Engineer: How does a nanobody grip a surface where acidic side chains lie among aromatic and other nonpolar ones? That is the problem posed by this site on a DUF4468 domain-containing protein from Eudoraea.

The target is: MLKTIIFFYLALMVFTGSAQRQENQKLVLSIYEYVEMLENKSDWDSIVEFQLLNYTSRGAHLSSFFEKDEIQKLSLKASGENTTLEKYFYLKDGKLIYFSEKSYDLPYNEGDEDKVPTRILDYETKCYFDEQRLFQQLEQDELNSNSTEIYLKEMGNSILEDLEHLKAAIIEKY

The starting nanobody is: DVQLQASGGGSVQAGGSLRLSCVASQNFSRKFRIGWYRQVPGSQRERVALIFKDATDYAGSVEGRFTISRDNAKNSIYLQMNNLKPEDSAVYYCRAYKDDSYWGQGTQVTVSS

The two are predicted to dock like this:
């Protein structure tokens, strides 16, 4: 709670001074509150989990969380040889509002074969959407104020296309 | 799987230039997001540059000094680093991702004052 609140407040403080920045801060707060509600929810109508064998060369594990026959949250865990990639999609009224992506390294536990390897978070990206438009991206919890509108549009469209691909995979299996 | 081989690191004096290269085992389609990242021991990995389709993005600390590019015929990604500063010293990693993420092995860049 405190760590997450601090991150949101830092992002809001960077955006002071313009009407667009104030609107973005308001949207980020609204998205944060909705995502926190979904993260604290434990009474899902259904949870669908399966492997996507053709999504990557090593496969990926997809979890889809439903309320009233609508997807609210998707998580995808894709494995590489020495890394894992986790993607999280949060939806409100059928539209993406928040996406996060985490890349982990799997360091070797030298001399202790009985230990589960401890993952190291290498990189984290957070993306905020309003009406299918990416309006804010944080990399390692920092805003790049130099990002162009065309970059954000292309990145946002890529994330939305990935989501549609995953939704189609759920329909095919479900 | 995509295998990435990064090279071109080394030691230079401040104000110098280096060009990093990253060769992929597969063709880079326009659906791949491709970037250069750097890390010093004890710090978080930082994205320095990213290219996706025709759009590029740079960290503020390298804007105007670094240029990311790709050559699809050679399955290669480049980072041209000009006007290098001691704070640019780090291990540099290339990354390509679409449905999952592929990291190259790091290449050390050392900039002396």
């Amino acid at each position: 709670m405190l760590k997450t609140i601090i991150f949101f407040y830092l992002a809001l403080m960077v955006f002071t001074g313009s009407a667009q920045r104030q609107e973005n801060q308001k949207l980020v707060l609204s998205i944060y509150e909705y995502v926190e509600m979904l993260e604290n929810k434990s009474d899902w109508d259904s949870i669908v989990e399966f492997q996507l064998l053709n999504y990557t060369s090593r496969g990926a594990h997809l979890s889809s969380f439903f309320e009233k026959d609508e997807i609210q949250k998707l998580s995808l865990k894709a494995s590489g040889e020495n890394t894992t990639l986790e993607k999280y999609f949060y939806l409100k009224d059928g539209k993406l509002i928040y996406f996060s992506e985490k890349s982990y390294d799997l360091p070797y536990n030298e001399g202790d074969e009985d230990k589960v390897p401890t993952r190291i978070l290498d990189y984290e990206t957070k993306c905020y959407f309003d009406e299918q438009r990416l309006f804010q991206q944080l990399e390692q919890d920092e805003l790049n104020s130099n990002s162009t509108e065309i970059y954000l549009k292309e990145m946002g469209n890529s994330i939305l296309e990935d989501l549609e691909h995953l939704k189609a995979a759920i329909i095919e299996k479900y | 799987d995509v295998q990435l081989q990064a090279s071109g690191g080394g030691s230079v004096q401040a104000g110098g230039s280096l060009r990093l290269s990253c060769v992929a085992s597969q063709n880079f389609s326009r659906k791949f997001r491709i970037g250069w990242y750097r890390q010093v021991p004890g710090s978080q990995r930082e994205r320095v540059a990213l290219i996706f389709k025709d759009a590029t993005d740079y960290a503020g600390s390298v804007e105007g000094r670094f240029t990311i590019s790709r050559d699809n015929a050679k399955n290669s990604i480049y980072l041209q680093m000009n006007n290098l500063k001691p704070e640019d010293s780090a291990v540099y990693y290339c990354r390509a991702y679409k449905d999952d993420s592929y990291w190259g092995q790091g290449t050390q860049v050392t900039v002396s004052s």

Analyst: It has to cover the nonpolar patches without burying charges that lack partners. The structures and binding effects here are computed rather than measured, and may be mistaken. Numbering runs sequentially along each chain, not by an antibody scheme.

Engineer: Is the A59I+R95T+S101R variant a stronger binder than the start?

Analyst: No, it is predicted to be far weaker, and it cannot be placed reliably on the target. Binder Ser101 originally rests against target Leu85, where a long, charged arginine may fit poorly. Binder Ala59 and Arg95 only graze the target, but any of these swaps could be responsible.

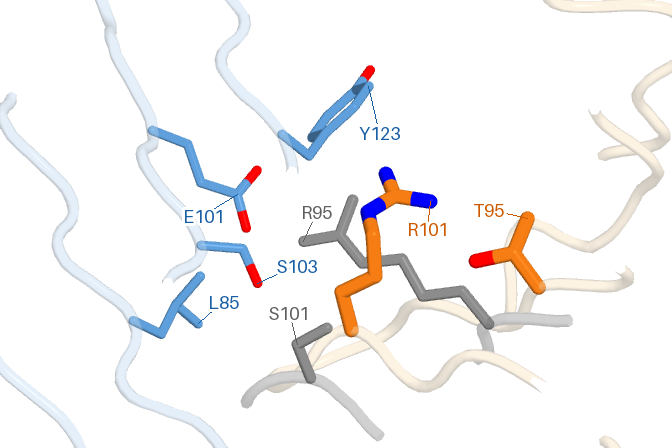
S101R+R95T near target Leu85, Glu101 and Tyr123, with old side chains gray, new ones orange and target residues blue. Here and below, any dashes link polar atoms that lie close in one sampled model; the text counts only contacts that most of the models share.

Engineer: Were the binder to carry L50M+K98Y+D100N+S101T, how would it fare?

Analyst: Likely worse than the start, with no dependable pose. The swaps may disturb binder Leu50 against target Tyr151, or the CDR3 loop along target Lys87, Thr56 and Leu85. Their effects cannot be separated.

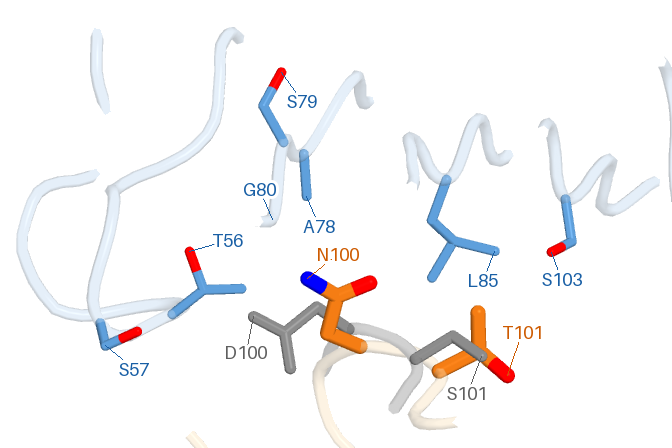
D100N+S101T beside target Thr56, Ser57 and Leu85.

Engineer: What happens to binding with R95Y+D100G+S101Y?

Analyst: It probably deteriorates sharply, and the binding geometry becomes uncertain. Glycine removes the side chain from a position touching target Thr56, while tyrosine may crowd the place where binder Ser101 meets target Leu85.

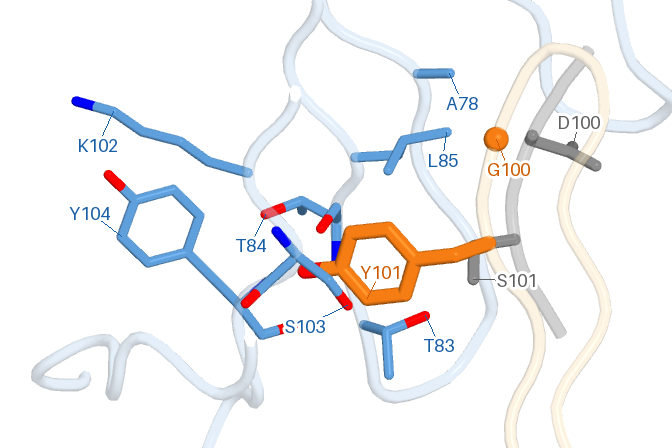
S101Y+D100G laid onto the earlier pose, near target Ala78, Leu85 and Ser103.

Engineer: If the running best acquires F52Y+D57S+Y97N+D99G, which way does binding move?

Analyst: Downward, most likely, and no clear pose emerges. Binder Asp57 hydrogen-bonds to target Asn144 and Ser147, and binder Tyr97 lies against target Glu101; shorter replacements may not reach these partners. The start remains the running best.

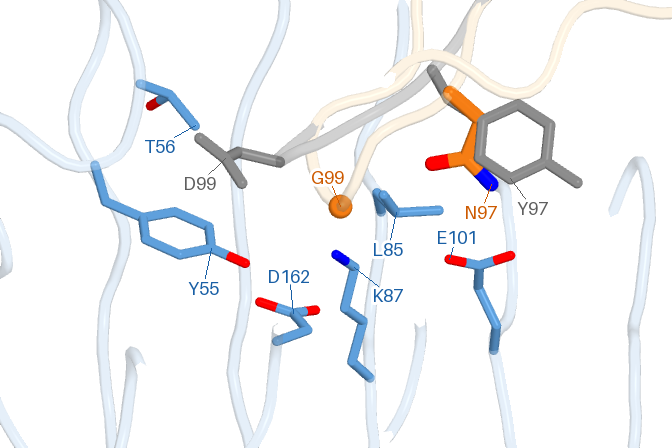
D99G+Y97N laid onto the earlier pose, near target Tyr55, Glu101 and Asp162.

Engineer: Is F52I+K53R+D99Y a stronger binder than the running best?

Analyst: Yes, far stronger by prediction, and it becomes the running best. Binder Asp99 sits close to target Asp162, a like charge. Tyrosine removes that repulsion, keeps the contact with target Tyr55, leans on target Asp162 and His165, and makes a backbone hydrogen bond to target Lys87.

Binder Arg53 keeps lysine's salt bridge to target Glu154 and also reaches Glu161. Binder Ile52 trades contact with target Ser158 for Tyr151 while still covering Glu154 and Met155. Better charge matching and packing plausibly both contribute, though this round isolates neither.

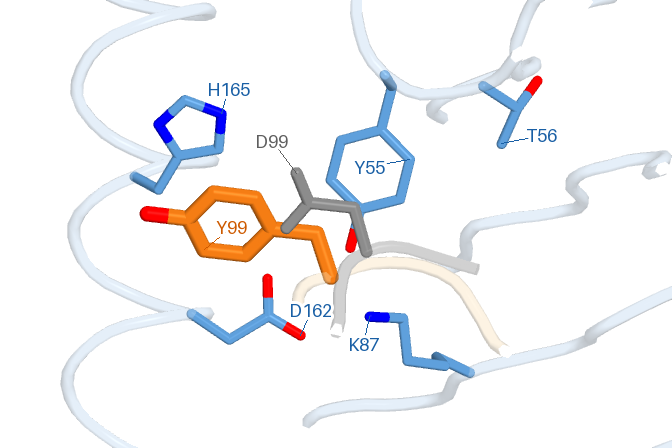
D99Y among target Tyr55, Lys87, Asp162 and His165.

Engineer: Were that design to carry D57K+Y58W+Y99S+D100P, how would it fare?

Analyst: Likely worse, despite attractive new contacts. Binder Lys57 pairs with target Glu139, binder Trp58 covers the target's Asn144 loop, and binder Pro100 reaches target Ala78 and Leu85. But binder Ser99 gives up tyrosine's contacts, and the pose shifts, costing the framework its packing against target Asp122 and Tyr123. The losses seem to outweigh the gains.

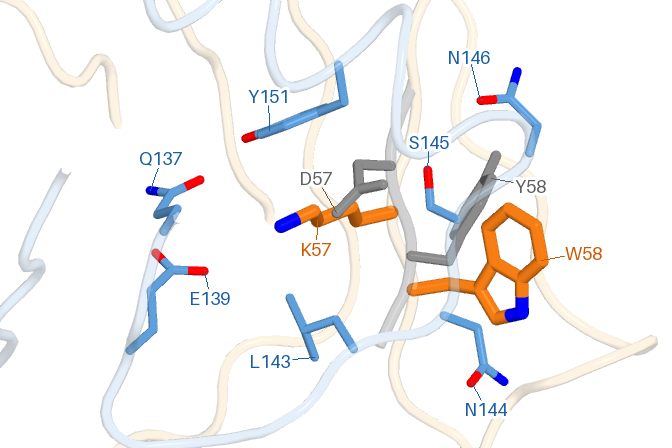
D57K+Y58W beside target Glu139, Asn144 and Tyr151.

Engineer: What happens to binding with D57N+R95Y+Y97F+D100S?

Analyst: It probably falls steeply, leaving no trustworthy pose. In the running best, binder Arg95 forms a salt bridge with target Glu101, and binder Tyr97 hydrogen-bonds to target Lys87 and Glu101. Removing both the positive charge and the hydroxyl may leave that polar patch unsatisfied, although the other swaps could matter too.

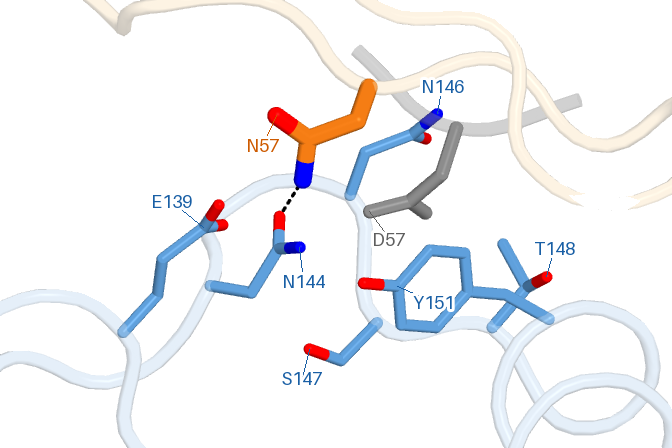
D57N near target Glu139, Asn144, Ser147 and Tyr151.

Engineer: Suppose the running best acquires R33L+D57N+Y58S. Where does binding go?

Analyst: Far downward, most likely, with the placement unresolved. Binder Arg33 lies along target Met155 and hydrogen-bonds to target Ser158, a bond leucine's side chain cannot make. The accompanying swaps may also loosen the hold on target Asn144.

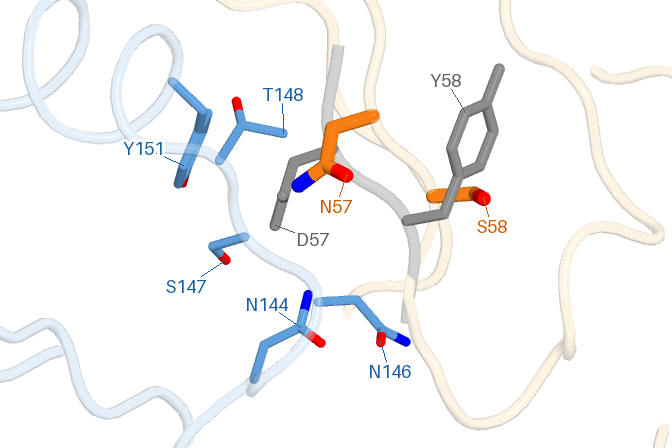
D57N+Y58S laid onto the earlier pose, near target Asn144, Ser147 and Tyr151.

Engineer: Does T56A alone make a stronger binder?

Analyst: No, it is predicted to be much weaker. Binder Thr56 only brushes target Tyr151, and alanine makes no lasting contact, so the contacts don't explain a loss this large. Threonine may help shape CDR2.

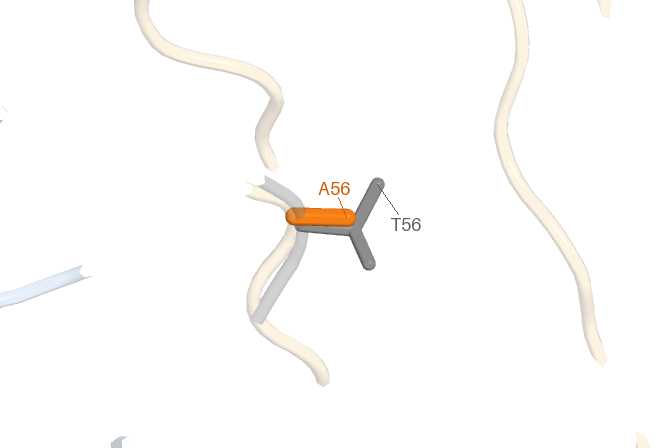
T56A on the binder, with no target residue close enough to draw.

Engineer: How would a binder with R33L+D57N+Y58W fare against the running best?

Analyst: Likely far worse, without a reliable pose. Binder Tyr58 bonds to target Asn144 through its backbone, and the outcome is similar whether serine or tryptophan replaces it. That casts suspicion on the shared R33L+D57N pair, without proving it responsible.

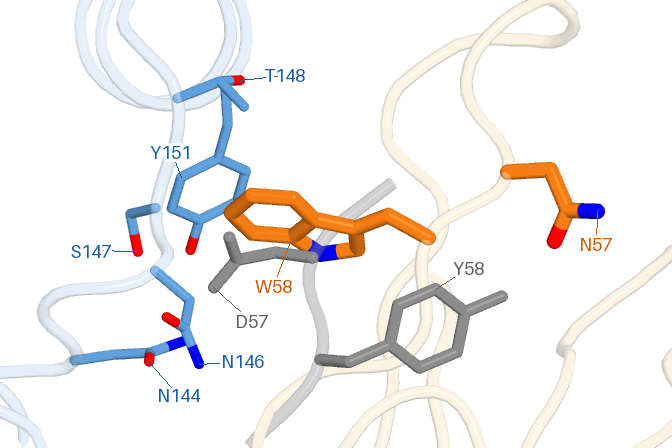
Y58W+D57N laid onto the earlier pose, near target Asn144, Asn146 and Ser147.

Engineer: What happens when the binder carries K31E+F32A+D54G+K98R?

Analyst: Binding probably improves, and these swaps are carried forward. None of the replaced residues holds the target steadily in the previous best. Binder Arg98 now forms salt bridges with target Glu161 and Asp162, plus a backbone hydrogen bond to target Lys87. That is a plausible source of the gain, though not an isolated one. It comes despite binder Glu31 approaching the like-charged target Glu161, and binder Tyr97 losing its hydrogen bonds.

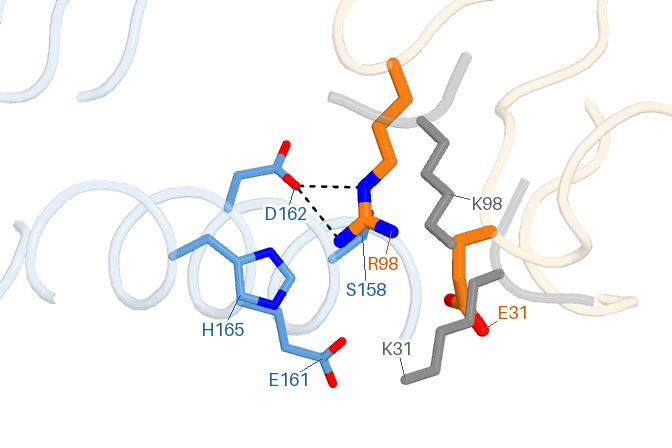
K98R+K31E near target Ser158, Glu161, Asp162 and His165.

Engineer: If this design acquires Y97R, which direction does binding take?

Analyst: Sharply downward, most likely, and the pose is no longer well defined. Binder Tyr97 rests against target Glu101, so arginine might look like a natural partner. But target Lys87 and binder Arg95 are also in that region, which may suit a neutral ring better than another positive charge.

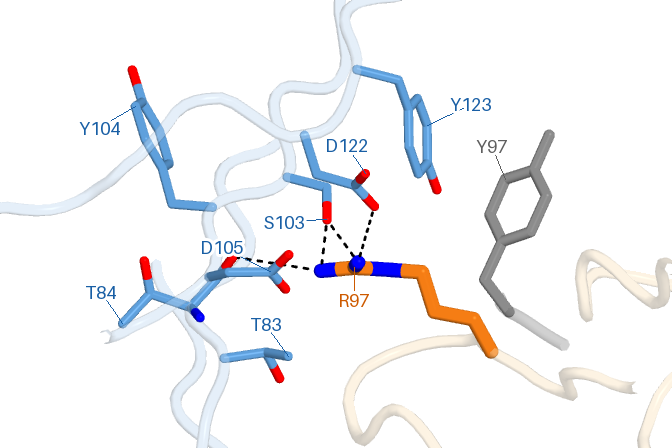
Y97R with target Ser103, Asp105, Asp122 and Tyr123.

Engineer: Is the I52F variant stronger than the running best?

Analyst: No, it is computed to be far weaker. Phenylalanine keeps isoleucine's contacts with target Tyr151, Glu154 and Met155 and adds Ser158. However, the pose shifts, and although contacts form elsewhere, binder Arg33 loses its bonds to target Ser158 and Asp162. The larger ring may keep the binder from seating properly on this helix.

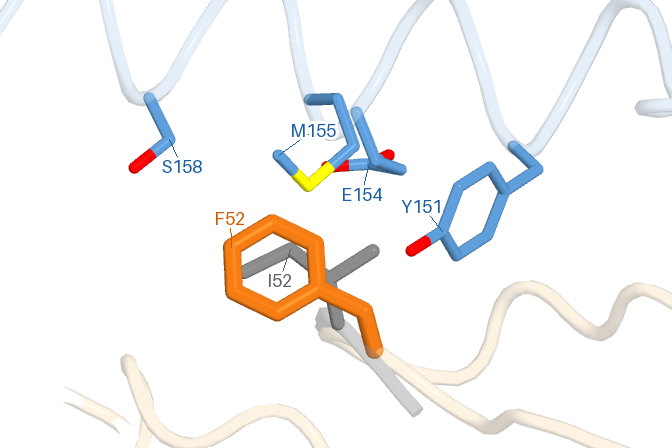
I52F against target Tyr151, Glu154, Met155 and Ser158.

Engineer: Were the binder to carry F28I, how would it compare?

Analyst: Likely better, and it becomes the running best. Neither residue at binder position 28 touches the target steadily, so the effect is presumably indirect, perhaps through the shape of CDR1. Binder Tyr99 gains packing against target Leu76 and Asp162 and a hydrogen bond to the latter, while some contacts lapse, including binder Ile52 with target Glu154.

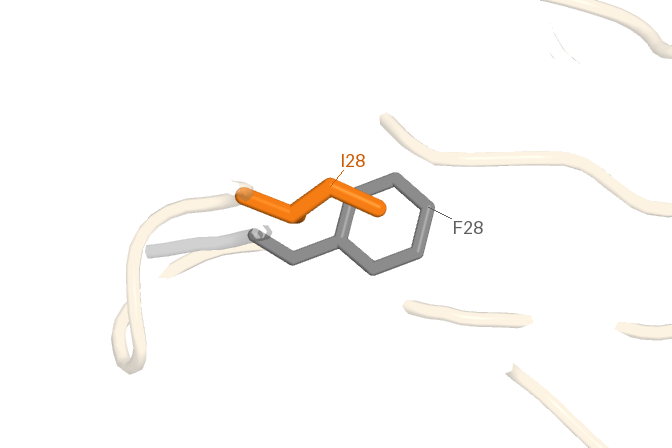
F28I on the binder, with no target residue near enough to show.

Engineer: What happens to binding with R33Y+R53I+D100T+Y102L?

Analyst: It probably deteriorates badly, with no convincing placement. Binder Arg33 and Arg53 pair with target Asp162 and Glu161 respectively, and neutral replacements cannot keep those salt bridges. Binder Asp100 and Tyr102 also hydrogen-bond to target Ser57, so the damage may be spread out.

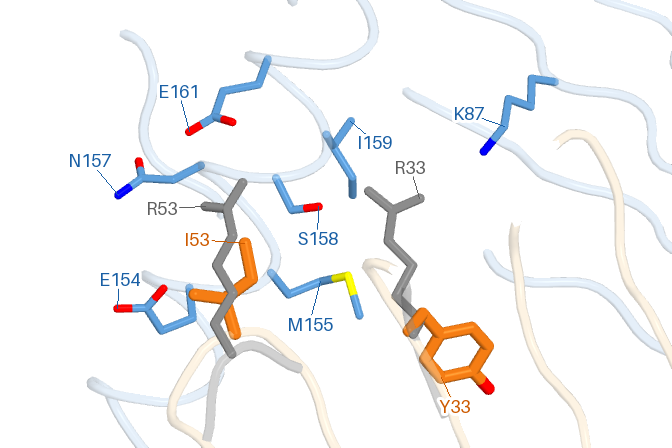
R33Y+R53I laid onto the earlier pose, near target Met155, Ser158 and Glu161.

Engineer: Suppose the running best acquires A59M. Which way does binding move?

Analyst: Probably nowhere; it stays about flat, and alanine is retained. Either side chain only skims target Asn144, so the extra bulk apparently finds little to hold.

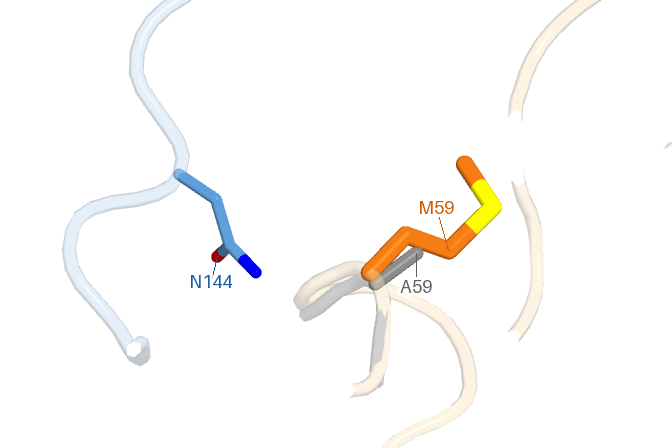
A59M beside target Asn144.

Engineer: Is R33H+Y58G+Y99F+D100K a stronger binder?

Analyst: No, it is expected to be far weaker, and its pose is doubtful. Histidine is shorter than binder Arg33 and mostly neutral, while phenylalanine lacks the hydroxyl of binder Tyr99. Both swaps may weaken the hold on target Asp162, though the glycine and the charge reversal beside target Thr56 could contribute.

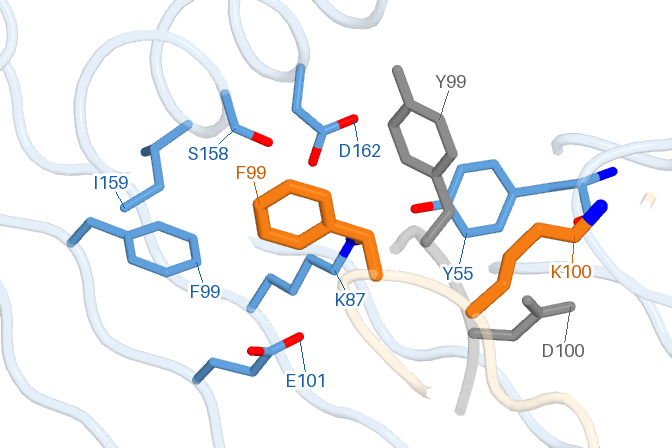
Y99F+D100K near target Tyr55, Lys87, Glu101 and Asp162.

Engineer: Which design comes out best overall?

Analyst: The one carrying F28I+K31E+F32A+F52I+K53R+D54G+K98R+D99Y. It is predicted to bind far better than the start, with a confidently modelled interface.

Its sequence is: DVQLQASGGGSVQAGGSLRLSCVASQNISREARIGWYRQVPGSQRERVALIIRGATDYAGSVEGRFTISRDNAKNSIYLQMNNLKPEDSAVYYCRAYRYDSYWGQGTQVTVSS

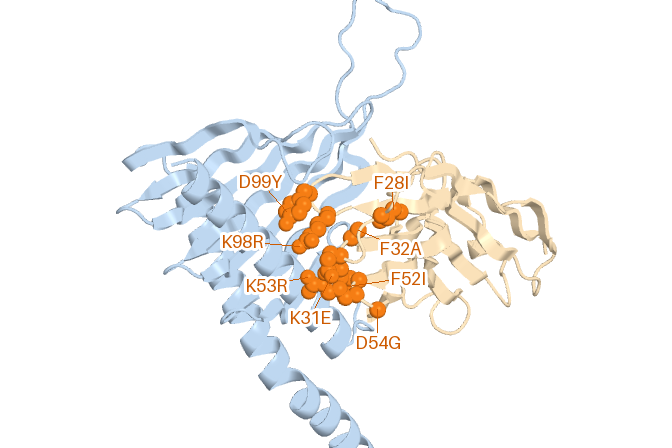
The whole final complex, with the target pale blue, the binder pale orange and side chains that differ from the start as orange spheres.

Engineer: So what does this target want from a binder?

Analyst: The predictions favor long, positive side chains facing the acidic helix: binder Arg33, Arg53 and Arg98 against target Glu161 and Asp162. They favor a neutral, hydrogen-bonding ring at binder position 99, between target Tyr55 and Asp162, and aliphatic residues at binder positions 50 and 52 over target Tyr151. Binder Asp57 holds target Asn144 and Ser147, and binder Tyr97 covers target Glu101. The unchanged framework contributes too: binder Tyr37 and Trp103 meet target Tyr123, while binder Arg45 and Arg47 pair with target Asp122 and Glu139.

Single swaps in the binder argue against phenylalanine at 52, arginine at 97 and alanine at 56, and for isoleucine at 28, so positions with little or no target contact matter as well. Combined swaps argue more tentatively against replacing binder Arg33, Asp57, Arg95 or Asp100, or enlarging Ser101. Avoid adding a local contact at the price of shifting the pose that supports the rest.